Side-chain substitutions in a minibinder against a DUF3846 protein

The starting design was a helical minibinder of 81 residues, modelled lying across strands and neighbouring loops of its target, a DUF3846 domain-containing protein from Bacillales. All structures and binding effects described here were computed rather than measured.

Target sequence: MNILICEPNLPPCIKSIKGKYGEIQEIIGDNVKALPLNHPSIIVMCNKDYYENKSNNRTYRLNIPGTFVFLGRENNRLRSLSKDEINEIIHTIRKEDFTLV

Starting binder: DNDSLDDALDRQVKQAVKDFKKAIKETGGKASKLSDREKMIVRDQAAFIIFNSARAKKHTKNPKEFKFVFDEAKKFHREIN

Co-folded model of the target and the binder:
Amino acid sequence: MNILICEPNLPPCIKSIKGKYGEIQEIIGDNVKALPLNHPSIIVMCNKDYYENKSNNRTYRLNIPGTFVFLGRENNRLRSLSKDEINEIIHTIRKEDFTLV
Amino acid sequence: DNDSLDDALDRQVKQAVKDFKKAIKETGGKASKLSDREKMIVRDQAAFIIFNSARAKKHTKNPKEFKFVFDEAKKFHREIN
Repeated sequence: MNILICEPNLPPCIKSIKGKYGEIQEIIGDNVKALPLNHPSIIVMCNKDYYENKSNNRTYRLNIPGTFVFLGRENNRLRSLSKDEINEIIHTIRKEDFTLV
Repeated sequence: DNDSLDDALDRQVKQAVKDFKKAIKETGGKASKLSDREKMIVRDQAAFIIFNSARAKKHTKNPKEFKFVFDEAKKFHREIN
């Protein structure tokens, strides 16, 4: 399963994982939160503690603290990101066009 | 550990359904009763239910309960955004 890792101040990195929860915990931290995007086939996982400790008065578009990852989604099943999806994320994240739903 | 990502997502959706039903009961279905912090949490719960509806359906007692929860999730998500 190919995922895209976004670290603060670093370019996105592609990683191949087996699809185990512990692999995401090693990247993000023990407490993982899934965030659906306004996108049919892409989902985000981030650090729940960092996300939930943000200011209560903040308006969010895509403002995710710490390291987070993009994964592919088909219906409600998680899957590998496609090459086209990876390219879309890289171009879209630079324009801040992703929005949380 | 041995958990798949799909199993972990399913647990998060299950918890979101449980917590959202509690939020509906405590607010009497009115998002205006939530603090700003609670609004962020409940909005995320509602989003999970809307965008993971097949999983959320599995965590309700029957189709009638699912429809109620789903309709309330759409309402809260709209009202908070």

In the binder's first helix, L5 lay among target residues G19, K20, Y21, I24 and M45, L9 rested against target L78, and Q12 hydrogen-bonded to the target backbone at V32 and A34. In the second helix, D44 formed a salt bridge with target K33, while F48 and F51 met target P36. Farther along the binder, R55 reached target N76 and H77 reached target V101. Each trial was made from, and compared with, the best design so far, called the reference.

When N52->F was put into the binder in trial 1, predicted affinity rose sharply. The asparagine, in the loop after the second helix, had only grazed target R73 and N76. Phenylalanine lay against both and also reached target I43. The ring probably filled a partly nonpolar patch that the small amide had left uncovered. This variant became the reference.

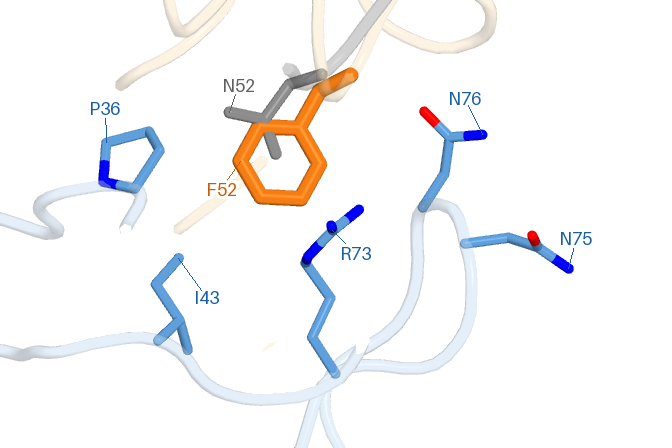
Binder N52->F, with the old side chain gray, the new one orange, and target P36, I43, R73, N75 and N76 blue. Only one of the repeated predictions is pictured each time, with dashes for its possible hydrogen bonds; the text goes by what most predictions agree on, which may be fewer bonds.

In trial 2, the outcome of L5->M for modelled engagement of the target was a loss. Methionine kept the backbone hydrogen bond to target G19 and reached target L71 and L78, but gave up leucine's contacts with target M1 and Y21. The branched leucine may have fitted this hydrophobic site better than a longer, more flexible chain, and it was retained.

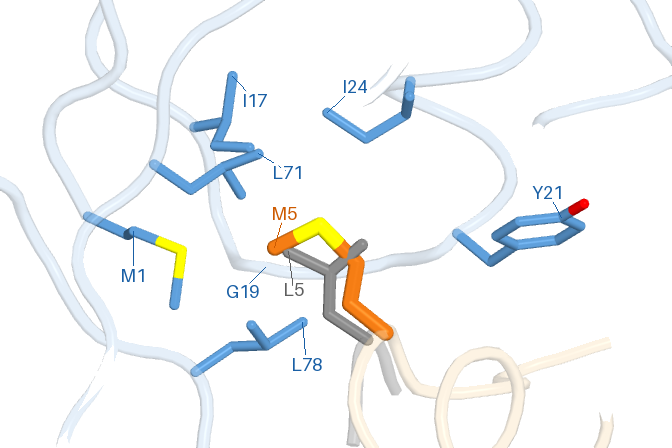
Binder L5->M among target M1, G19, Y21, I24, L71 and L78.

Trial 3 evaluated D1->S for its effect on binding, and the prediction was favorable. Aspartate at the binder's amino terminus had made no steady contact. Serine settled against target Y21, and its backbone hydrogen-bonded to target G22 and Q25. A small, uncharged residue presumably let the chain end approach the target helix. The substitution was carried forward.

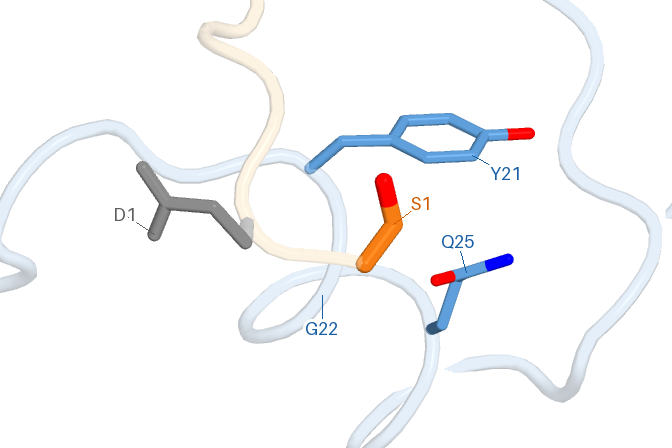
Binder D1->S beside target Y21, G22 and Q25, with the old binder laid onto the new pose.

The N2->E/S4->E change in trial 4 seemed to hurt predicted binding badly. Both original residues, in the binder's opening loop, had been only marginally in contact. E2 now touched target M1, while E4 met target K20 and bonded to the backbone of target Y21. However, binder S1 lost its hold on target Y21, G22 and Q25. That exchange may explain the loss, though neither glutamate could be blamed alone. The reference stood.

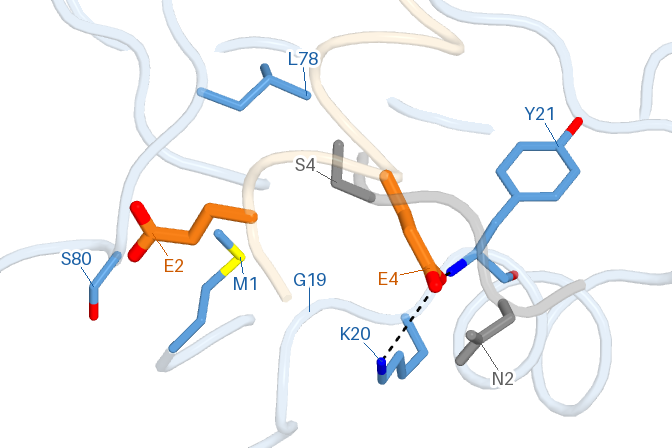
Binder N2->E/S4->E near target M1, G19, K20 and Y21.

With Q12->L in the binder in trial 5, computed affinity fell steeply. Glutamine had bonded to the backbone of target V32 and A34 and leaned on target K33. Leucine, whose side chain cannot form hydrogen bonds, only brushed that strand, and binder S1, L5 and D6 also lost contacts. In this reference, the glutamine apparently helped to seat the first helix, and it was kept.

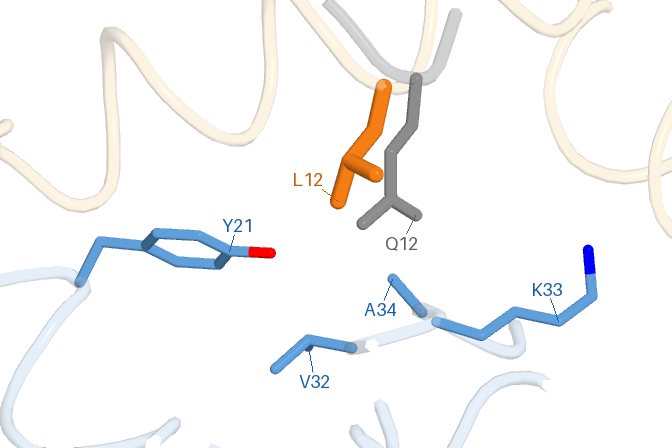
Binder Q12->L beside target Y21, V32, K33 and A34.

The predicted outcome of S4->N/F51->D in trial 6 was a loss of engagement. Binder position 4 stayed at the fringe of the interface. At position 51, aspartate gained a salt bridge with target R73 and a bond to the backbone of target N38, but lacked the ring's contact with target V101. Binder R43 and H77 lost V101 as well. The polar gains may not have repaid the release of the target's chain end, although the substitutions were not tested separately. Neither was kept.

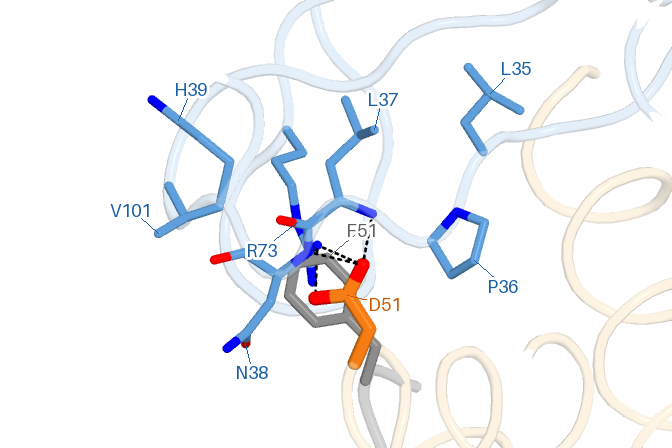
Binder F51->D near target P36, N38, R73 and V101.

Q12->M was evaluated in trial 7, and the computed verdict on binding was unfavorable. Methionine lay against target Y21 instead of bonding to the backbone of target V32 and A34, and binder D6 lost its contacts with target R77 and L78. Removing the amide again appeared to unsettle the first helix of this reference, which stayed as it was.

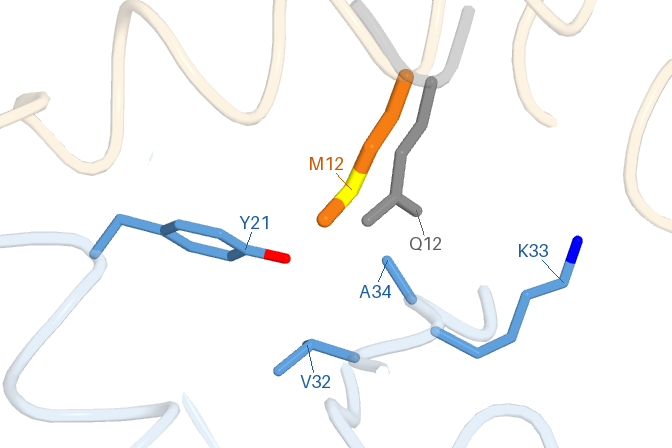
Binder Q12->M beside target Y21, V32, K33 and A34.

In trial 8, D3->I seemed to do little to predicted binding. Isoleucine preserved this loop position's backbone hydrogen bond with target Y21 and added side-chain contact with the same tyrosine. The position probably contributed mainly through its backbone, which either residue could supply. The substitution was not adopted.

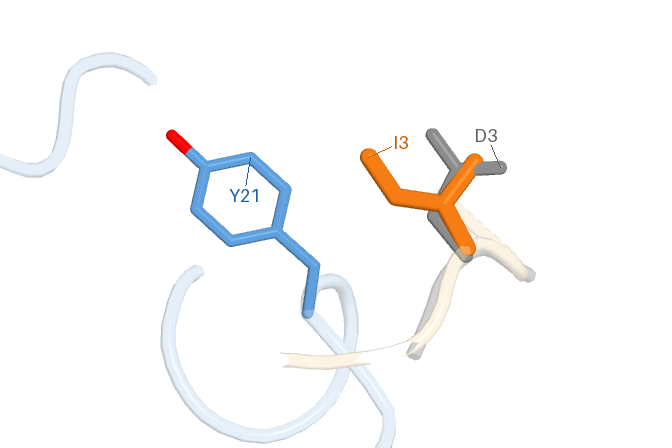
Binder D3->I next to target Y21.

When Q12->N was introduced in trial 9, predicted affinity dropped sharply. Asparagine carries the same amide as glutamine on a chain one carbon shorter, and it was apparently too short to bond to the backbone of target V32 and A34. The salt bridge from binder D44 to target K33 also disappeared, as did the contacts of binder R43 and F51 with target V101. The reference was unchanged.

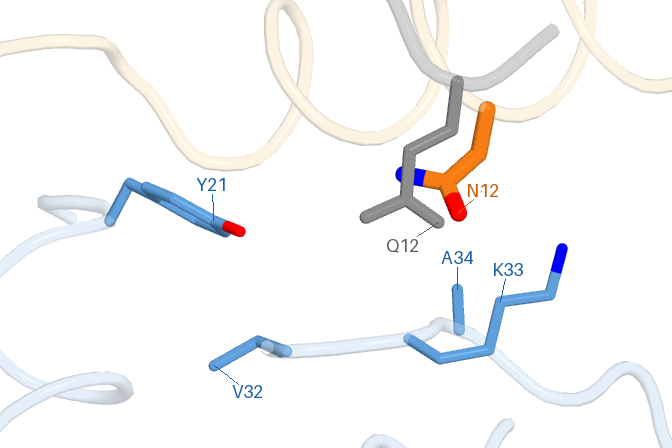
Binder Q12->N beside target Y21, V32, K33 and A34.

The outcome of D3->S/D6->H in trial 10 was essentially no change in modelled engagement. Serine maintained the backbone bond with target Y21. Histidine, in the first helix, kept aspartate's contact with target R77 and its bond to the backbone of target L78, and also rested against L78. The new residues seemed to do much the same work as the old, and neither was carried forward.

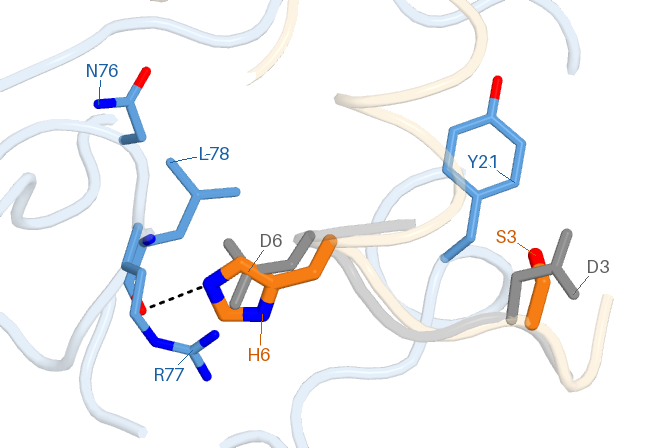
Binder D3->S/D6->H with target Y21, N76, R77 and L78.

Trial 11 assessed L9->T, and the prediction for binding was strongly unfavorable. Leucine had reached from the first helix to target L78, whereas threonine scarcely met target M45 or L78. The shorter, more polar side chain probably left this hydrophobic surface poorly covered, and its branching near the backbone is also less suited to a helix. Leucine stayed.

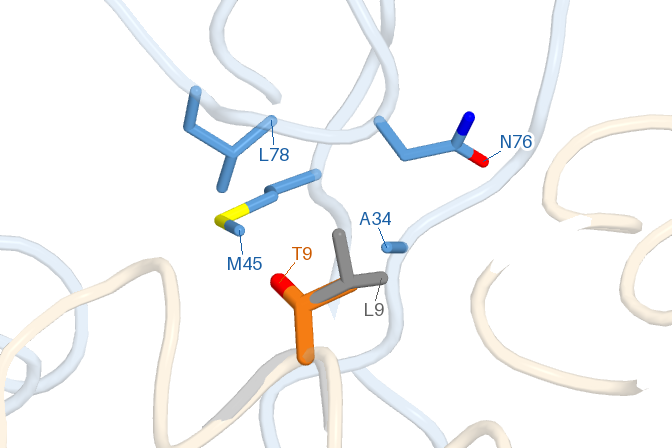
Binder L9->T near target A34, M45, N76 and L78.

The D6->N/F51->Y change in trial 12 appeared to leave computed binding about where it was. Asparagine preserved the contacts with target R77 and L78, suggesting that binder position 6 did not need a negative charge. Tyrosine lost phenylalanine's contact with target R73 but still laid a ring against target P36 and V101. The reference was retained.

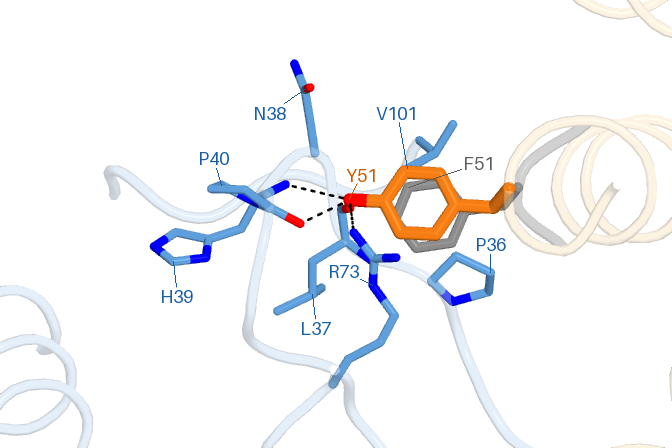
Binder F51->Y near target P36, N38, R73 and V101.

Putting M40->K into the binder in trial 13 lowered predicted affinity. Methionine, in the second helix, had rested against target Y51, while lysine lay against target K54 instead. Trading a nonpolar contact with a ring for proximity to another positive charge was a plausible cost, even though binder D44 gained contact with target Y51. Methionine was kept.

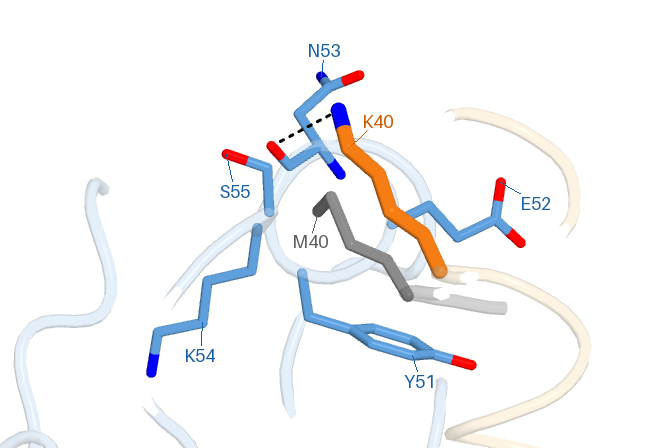
Binder M40->K beside target Y51, E52, N53 and K54.

In trial 14, the outcome of D3->E/F48->L for modelled engagement was an improvement. Glutamate made the same backbone bond with target Y21. In the second helix, phenylalanine had touched target K33, A34 and P36, and leucine touched only P36. Meanwhile binder D44 bonded to target Y50, binder A47 met target P36, and binder A54 met target N76. A smaller residue at position 48 may have let its neighbours settle closer, but the credit belonged to the pair. Both entered the reference.

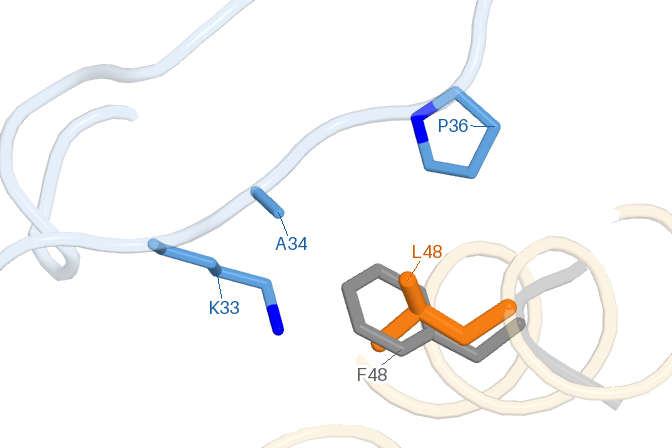
Binder F48->L beside target K33, A34 and P36.

Trial 15 evaluated Q12->L in this updated reference, and the prediction for binding was favorable. As in trial 5, leucine gave up the bonds to target V32 and A34 and hardly touched them, so its own contacts did not explain the gain. This time, however, binder R37 bonded to the backbone of target E52, and binder M40 and I41 closed against that residue. The presence of E3 and L48 may have allowed a different seating once the glutamine's bonds were released. Leucine was carried forward.

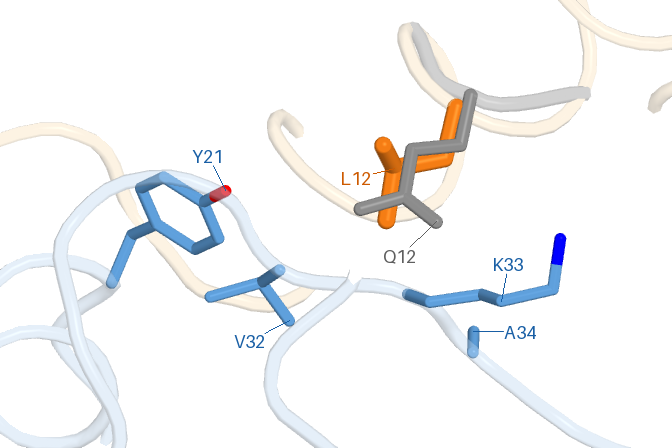
Binder Q12->L with target Y21, V32, K33 and A34.

The E3->I/R55->M change in trial 16 seemed to hurt predicted binding severely. Isoleucine kept the backbone bond with target Y21. Arginine, in the third helix, had lain against target N76 and bonded to its backbone, whereas methionine met target E88 and I89 in a shifted pose. The salt bridge from binder D44 to target K33 was lost too. Since isoleucine at position 3 had been tolerated earlier, removal of the arginine was the likelier cause, though it was not isolated. The pair was set aside.

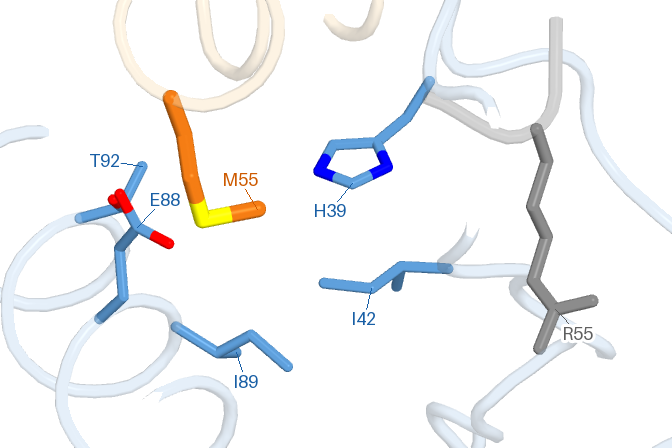
Binder R55->M near target H39, I42, E88, I89 and T92, with the old binder laid onto the new pose.

When S53->T was put into the binder in trial 17, predicted affinity held roughly steady. Both residues, at the start of the third helix, bonded to target N76 through their backbone, so the added methyl group probably mattered little. Serine remained.

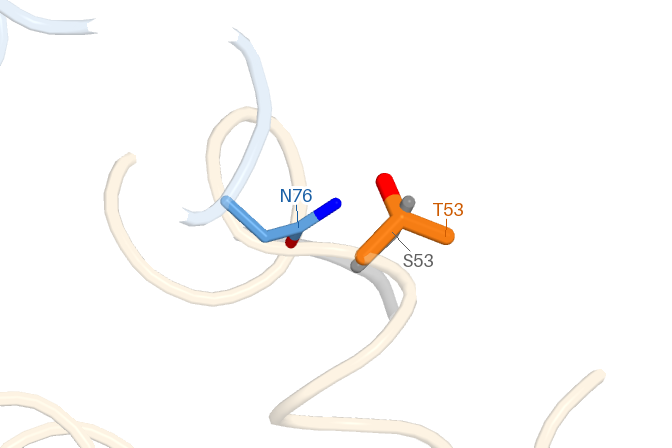
Binder S53->T next to target N76.

The best design overall was the variant from trial 15, carrying D1->S/D3->E/Q12->L/F48->L/N52->F. Its interface was modelled with confidence, and its predicted binding was far better than that of the start.

Final binder: SNESLDDALDRLVKQAVKDFKKAIKETGGKASKLSDREKMIVRDQAALIIFFSARAKKHTKNPKEFKFVFDEAKKFHREIN

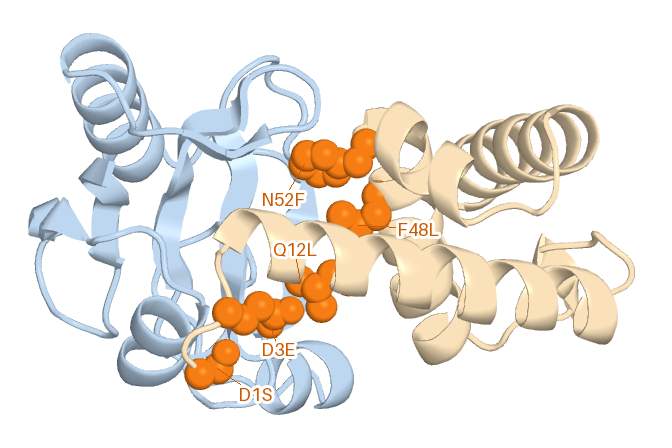
The final complex, with the target pale blue, the binder pale orange, and the side chains that differ from the start as orange spheres.

For this target, the predictions favored hydrophobic anchors of the right shape: leucine at binder position 5 against target Y21, I24 and M45, leucine at 9 against target L78, and phenylalanine at 52 against target I43, R73 and N76. They also favored methionine over lysine at 40, beside target Y51. The better designs kept an aromatic ring at 51 over target P36 and V101, and leucine at 48 was favored together with glutamate at 3.

Around these anchors, the favored polar contacts came from serine at binder position 1 near target G22 and Q25, aspartate at 44 opposite target K33, and arginine at 55 on target N76. Binder positions 3, 6 and 53 tolerated some variation. Position 12 depended on its surroundings, with glutamine preferred alongside binder D3 and F48, and leucine alongside E3 and L48. The predictions argued against methionine at 5, threonine at 9 and asparagine or methionine at 12 and, on the evidence of paired substitutions only, against glutamates at 2 and 4, aspartate at 51 and methionine at 55.